Student: The target is a ParB/Sulfiredoxin domain-containing protein from Amycolatopsis: MTTIPIKSLHQGNLDTQRSGLDESRIQYFIDHPTEIEGILVYEAPSDGERVTVNGHHRVEAARRLGWTTIEAKLRPGTRTDALTYMDMKRKPWSEIEAENYGQ

The starting minibinder is: NEQKGYLNMLIVLKNDIRVKRGLEEPSPEDKEVFREIVKLAKSGKVAEMKKAIEALAKKFDIDISDLDPKDFAEDEDDD

The predicted pose of the binder on its target:
């Protein structure tokens, strides 16, 4: 785990058909701040750009609580890698096929 | 949805492999392993998925001990 500045994080593209973040999930973390940890962040090897891959509700809760840092798991990855992950994880179960993973 | 958590973990592992090898394309053999893991997921064979993901990570000397499939499932809207 690494302590990172929250303002260094990009959240990717949350403008989706899902209308963004779930307010009740954000409120859960505001009410349980000891659970705001262990977000997954891709850090680009070329320029150090950091994009949240997993834990978007935790980041938003931390922001509302006035935090300046958050505990994260950093892995190497580009912005494109982060967006690809977010796109793939949003596929409904019925659309998940083996050939999509063998590219 | 435990299978979905493991599939999200597989996506992370695929990216780790690509970055570590510096190649954009997996080998044909590795692509087949990725497909087999998805087939295991669709068949509900969670224990076999876990073992296959762990074996793949070991093959490439990638540490996935900090990844938890429940955490990947929890960051999605409801099961």
């Amino acid at each position: 785990m690494t302590t990172i500045p929250i303002k260094s994080l990009h959240q990717g593209n949350l403008d989706t058909q899902r209308s963004g973040l779930d307010e009740s999930r954000i409120q859960y973390f505001i009410d349980h701040p000891t659970e705001i940890e262990g977000i997954l962040v891709y850090e680009a090897p070329s320029d150090g750009e950091r994009v949240t891959v997993n834990g978007h509700h935790r980041v938003e809760a931390a922001r509302r609580l006035g935090w300046t840092t958050i505990e994260a798991k950093l892995r190497p990855g580009t912005r494109t890698d982060a967006l690809t992950y977010m796109d793939m994880k949003r596929k409904p179960w019925s659309e998940i096929e083996a050939e999509n993973y063998g590219q | 949805n435990e299978q979905k958590g493991y599939l999200n973990m597989l996506i992370v592992l695929k990216n780790d492999i690509r970055v570590k090898r510096g190649l954009e394309e997996p080998s044909p053999e590795d692509k087949e392993v990725f497909r087999e893991i998805v087939k295991l997921a669709k068949s509900g064979k969670v224990a076999e998925m876990k073992k296959a993901i762990e074996a793949l990570a070991k093959k490439f000397d990638i540490d996935i001990s900090d990844l938890d499939p429940k955490d990947f499932a929890e960051d999605e809207d409801d099961d």

Where do they meet?

Tutor: The binder's first helix lies along target Arg75, Tyr85, Met88 and Trp93. Its second meets the target's C-terminal stretch, and its acidic tail passes target Lys73 and Lys89. All structures and outcomes here are computed, with none measured experimentally. Each mutant is compared with the parent, the best design so far.

Student: True or false: lysine in place of Phe34, leucine in place of Arg35 and aspartate in place of Phe72 change binding very little.

Tutor: False; predicted binding deteriorates sharply. Phe34 lay against target Tyr101, Arg35 hydrogen-bonded to target Gly102, and Phe72 covered target Leu40 and Tyr85. The replacements find other partners, but the binder shifts and loses contacts with target Trp93 and Ile96. Trading aromatic rings for charges probably sacrifices hydrophobic burial.

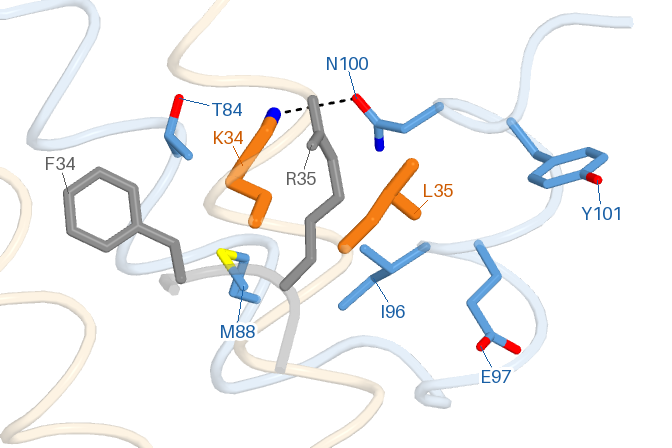
Leucine in place of Arg35 and lysine in place of Phe34 near target Met88, Asn100 and Tyr101, with the old binder overlaid on the new pose (old side chains gray, new orange, target blue). Here and below, any dashes link polar atoms that lie close in one sampled model; the text goes by what most predictions agree on, which may be fewer bonds.

Student: Do arginine in place of Lys4, phenylalanine in place of Ile11 and isoleucine in place of Val12 improve binding?

Tutor: Yes, in the prediction, and this becomes the parent. Arg4 keeps lysine's hydrogen bonds to the target backbone at Lys89 and Lys91 and adds Met88, plausibly because its broad guanidinium group can span neighboring carbonyls. Phe11 still meets target Tyr85 and Met88, while Ile12 extends to target Leu40. Their separate contributions are unclear here.

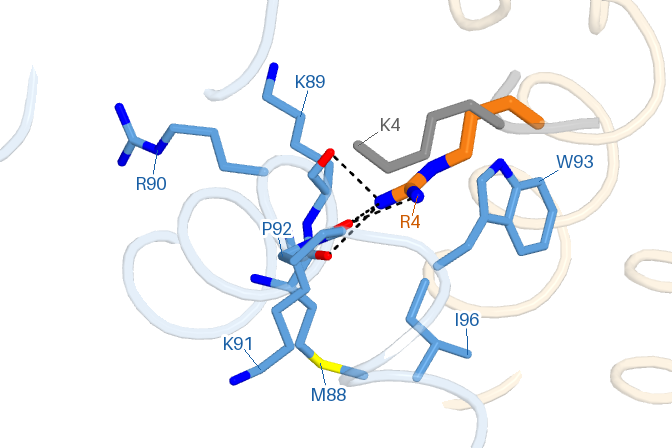
Arginine in place of Lys4, beside target Met88, Lys89, Lys91 and Trp93.

Student: How is the favorability of binding affected by methionine in place of Leu7, aspartate in place of Glu76 and serine in place of Asp77?

Tutor: It is predicted to go down. Leu7 touched target Trp93 and Ile96; methionine keeps only Trp93. Asp76 gains salt bridges to target Arg25 and Arg58, and position 77 stays peripheral. Exposed charge pairs may not repay poorer helix packing.

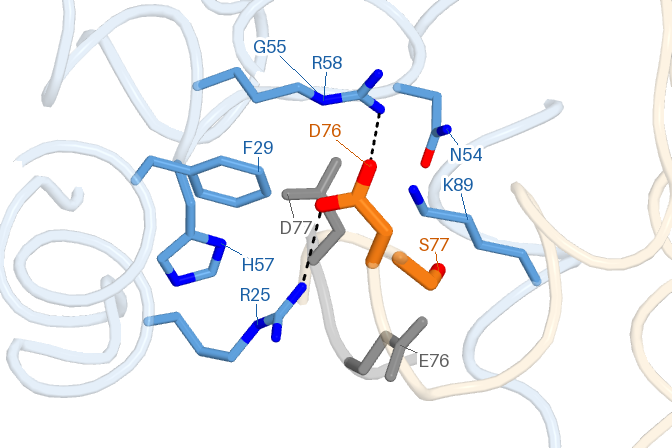
Aspartate in place of Glu76 and serine in place of Asp77, near target Arg25, Asn54 and Arg58.

Student: Is the mutant with proline in place of Asp16 and leucine in place of Phe72 a stronger binder?

Tutor: No, it is modelled as weaker. Proline removes the salt bridge to target Arg75 and may strain the helix. Leu72 still touches target Asn54 but misses Leu40, which the ring reached.

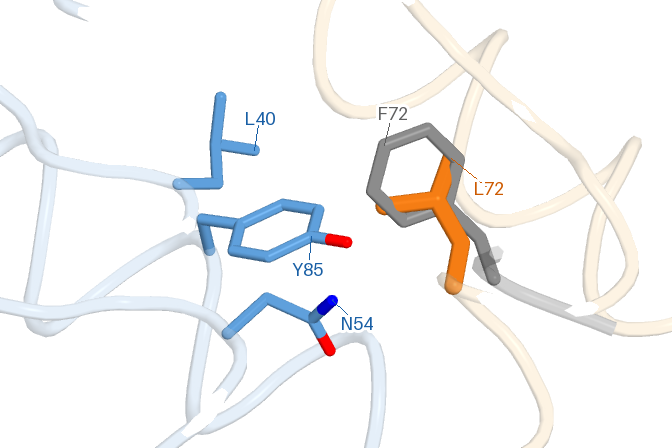
Leucine in place of Phe72, with target Leu40, Asn54 and Tyr85.

Student: What's the verdict on lysine in place of Arg4 and tryptophan in place of Phe72?

Tutor: Unfavorable, with weaker predicted binding. Lys4 loses the backbone bonds to target Met88 and Lys91. Trp72 loses target Leu40, as leucine did, so shape may matter more than size there.

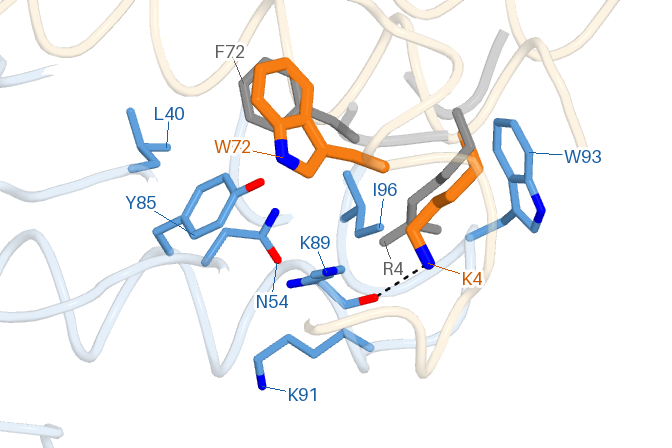
Lysine in place of Arg4 and tryptophan in place of Phe72, with target Leu40, Asn54 and Lys89.

Student: True or false: glutamate in place of Asp16 and isoleucine in place of Val46 change binding very little.

Tutor: True, as computed, so the parent stays. The longer Glu16 keeps the salt bridge to target Arg75 and rests against it and Pro76, but binder Val19 loses that proline, perhaps an even trade. Position 46 has no lasting target contact either way.

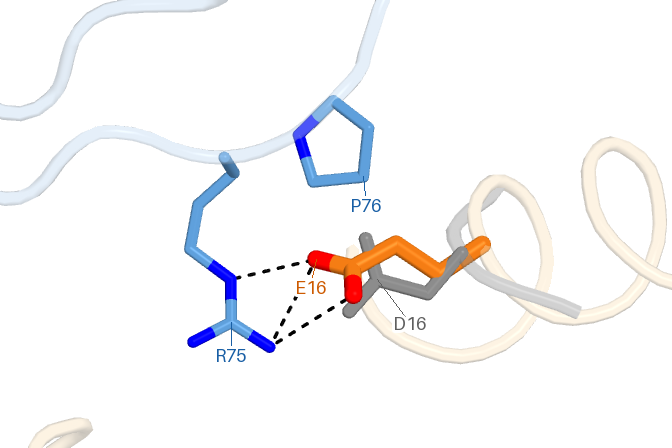
Glutamate in place of Asp16, beside target Arg75 and Pro76.

Student: Do lysine in place of Arg4, phenylalanine in place of Asp63 and valine in place of Ile64 improve binding?

Tutor: No, they make predicted binding much worse. Lys4 drops the bond to target Lys91, and binder Leu7 loses target Ile96. Phe63 retains its backbone bond to target Arg75 but removes a nearby negative charge, while position 64 still only grazes that arginine. These contacts don't fully explain so large a decline.

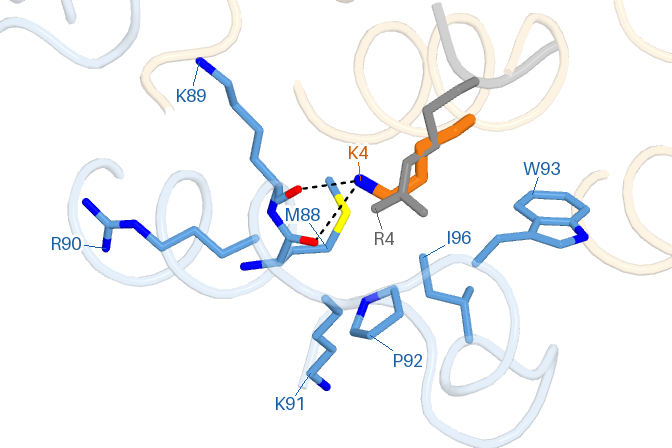
Lysine in place of Arg4, with target Met88 through Trp93 and Ile96.

Student: How does the favorability of binding respond to glutamine in place of Leu67 and tryptophan in place of Asp71?

Tutor: It falls in the model. Leu67 leaned on target Arg75, which polar glutamine hardly reaches. Trp71 lies against target Lys73 but cannot replace aspartate's salt bridge. This basic patch seems to want both nonpolar contact and opposite charge.

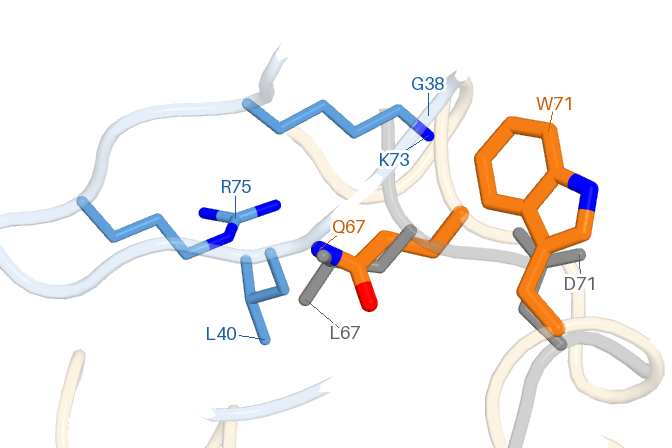
Tryptophan in place of Asp71 and glutamine in place of Leu67, near target Lys73 and Arg75.

Student: Do alanine in place of Ile12 and histidine in place of Asp79 make a stronger binder?

Tutor: No, a far weaker one is predicted. Little alanine gives up isoleucine's packing against target Leu40 and Tyr85, and His79 loses the salt bridge to target Lys89. New contacts elsewhere apparently cannot compensate.

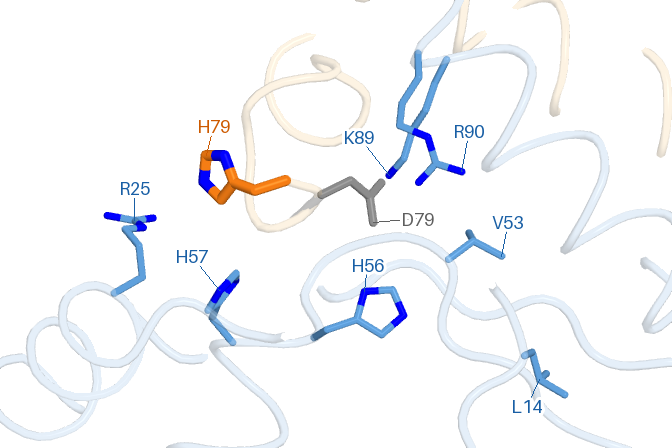
Histidine in place of Asp79, with target Arg25, His57, Lys89 and Arg90.

Student: What's the verdict on lysine in place of Arg4 and serine in place of Lys51?

Tutor: Unfavorable; computed binding weakens. Lys4 loses the backbone bond to target Met88, and binder Lys42 loses its salt bridge to target Glu97. Neither residue at 51 engages the target steadily, making position 4 the likelier cause.

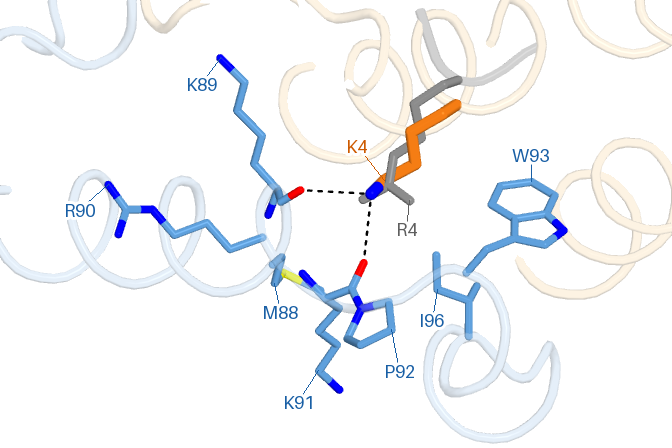
Lysine in place of Arg4, beside target Met88, Lys89 and Lys91.

Student: True or false: glutamate in place of Arg4 and proline in place of Glu76 hardly change binding.

Tutor: False; modelled binding deteriorates. Glutamate's side chain cannot donate hydrogen bonds to carbonyls, and it loses arginine's hold on the target backbone and Trp93. Position 76 only brushes the target before and after.

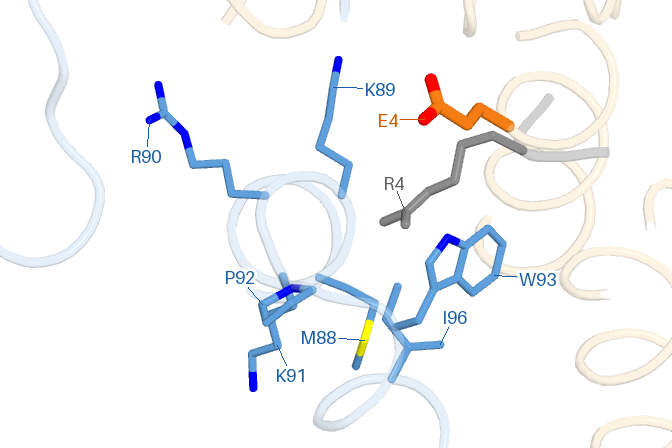
Glutamate in place of Arg4, with target Met88, Lys89, Lys91 and Trp93.

Student: Do glutamate in place of Ile12 and isoleucine in place of Val19 improve binding?

Tutor: No, predicted binding is far worse, and the binder's placement is too uncertain to read contacts. In the parent, Ile12 sits on target Leu40 and Tyr85, and Val19 on target Pro76. Burying a charge at 12 is a plausible problem.

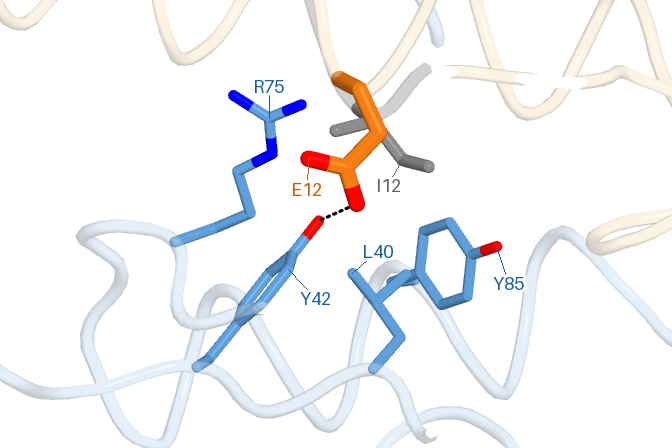
Glutamate in place of Ile12, with target Leu40, Tyr42, Arg75 and Tyr85.

Student: How is the favorability of binding affected by arginine in place of Asp16, lysine in place of Glu29 and isoleucine in place of Val38?

Tutor: It drops steeply in the prediction, with no reliable arrangement of the complex. Asp16 paired with target Arg75, which arginine might repel. Val38 touched target Tyr101, where extra bulk might crowd, while Glu29 had no stable target partner. Both explanations are conjecture.

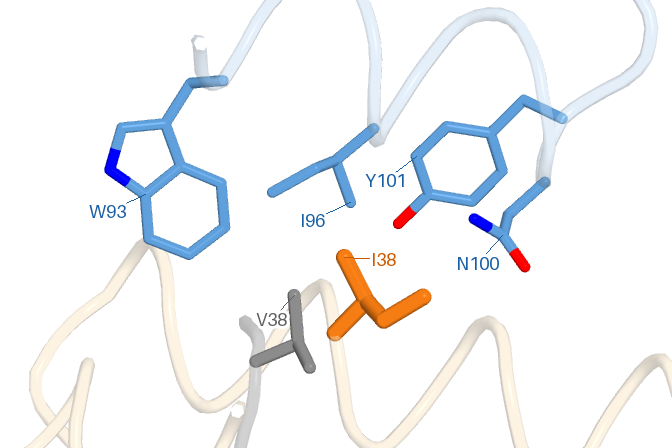
Isoleucine in place of Val38, with target Trp93, Ile96 and Tyr101.

Student: Is the mutant with lysine in place of Arg4 and valine in place of Ile12 a stronger binder?

Tutor: No, it is expected to be weaker. Lys4 bonds only to target Lys89, and Val12 keeps target Tyr85 but loses Leu40. Since Phe11 stays, this reversal supports the value of Arg4 and Ile12 as a pair.

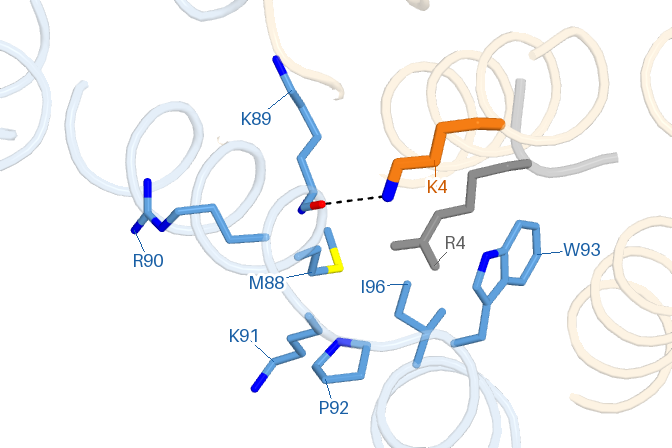
Lysine in place of Arg4, alongside target Met88 through Trp93.

Student: What's the verdict on glutamate in place of Asp16 and leucine in place of Met49?

Tutor: Favorable: predicted binding improves, and this becomes the parent. Glu16 again keeps the salt bridge and adds packing against target Arg75 and Pro76, while binder Val19 loses its contact. Position 49, in the third helix, has no persistent target contact. Glu16 was neutral alongside Ile46, so the contacts don't explain the gain; leucine might help the binder's own fold.

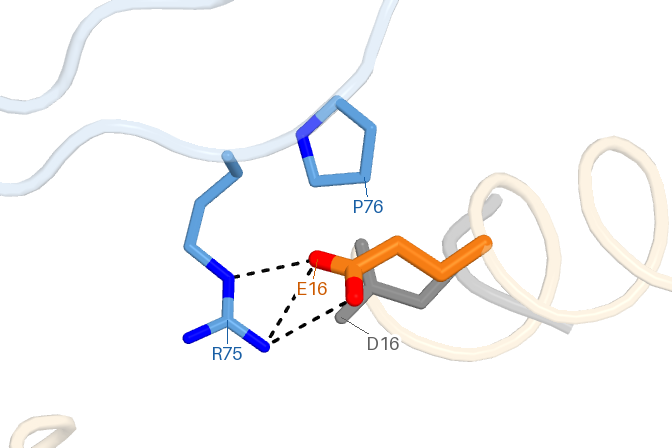
Glutamate in place of Asp16, with target Arg75 and Pro76.

Student: True or false: glutamate in place of Arg4 and methionine in place of Phe11 change this parent's binding very little.

Tutor: False; predicted binding deteriorates greatly. Glu4 forfeits arginine's backbone bonds. Met11 keeps target Tyr85 and Met88 but trades Tyr101 for Lys89. Binder Gln3 and Leu7 also lose contacts, suggesting that this end of the helix loosens.

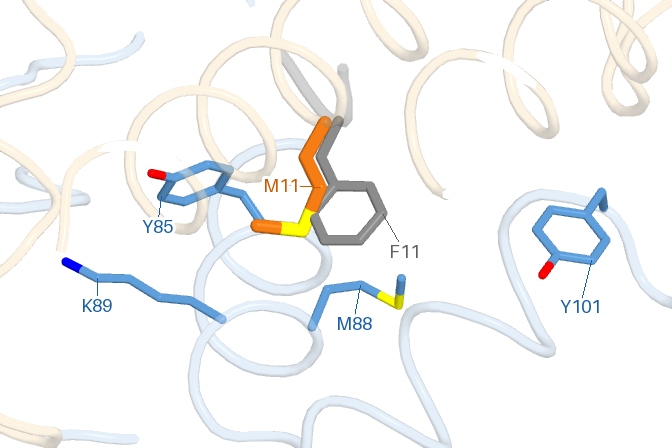
Methionine in place of Phe11, among target Tyr85, Met88, Lys89 and Tyr101.

Student: Which design comes out best?

Tutor: The one carrying Arg4, Phe11, Ile12, Glu16 and Leu49. It has a confidently modelled interface and is predicted to bind better than the start: NEQRGYLNMLFILKNEIRVKRGLEEPSPEDKEVFREIVKLAKSGKVAELKKAIEALAKKFDIDISDLDPKDFAEDEDDD

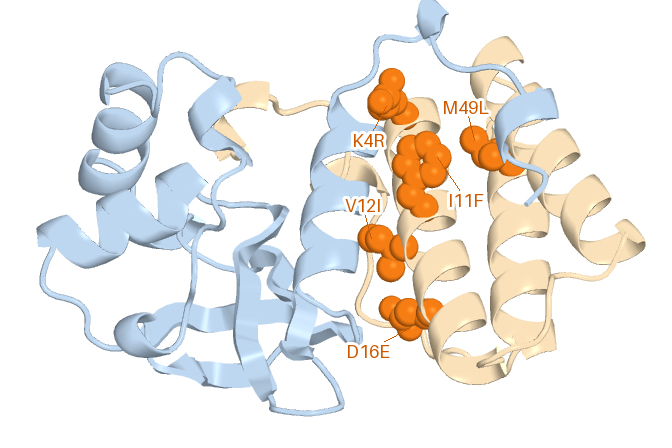
The final complex, with the target pale blue, the binder pale orange and side chains that differ from the start as orange spheres.

Student: So what does this target want?

Tutor: The substitutions came in groups, so individual preferences are inferred. On the first helix, the predictions favor arginine at 4 for the target backbone at Met88, Lys89 and Lys91, and an acid at 16 for target Arg75. Between them runs a hydrophobic face: leucine at 7 for target Trp93 and Ile96, phenylalanine at 11 for target Tyr85, Met88 and Tyr101, and isoleucine at 12 for target Tyr85. They also favor keeping Phe34, Arg35 and Val38 on the second helix, and Leu67, Phe72 and the aspartates at 63, 71 and 79 in the tail. They argue against lysine or glutamate at 4, small or charged residues at 12, proline or arginine at 16, and replacing the phenylalanine at 72.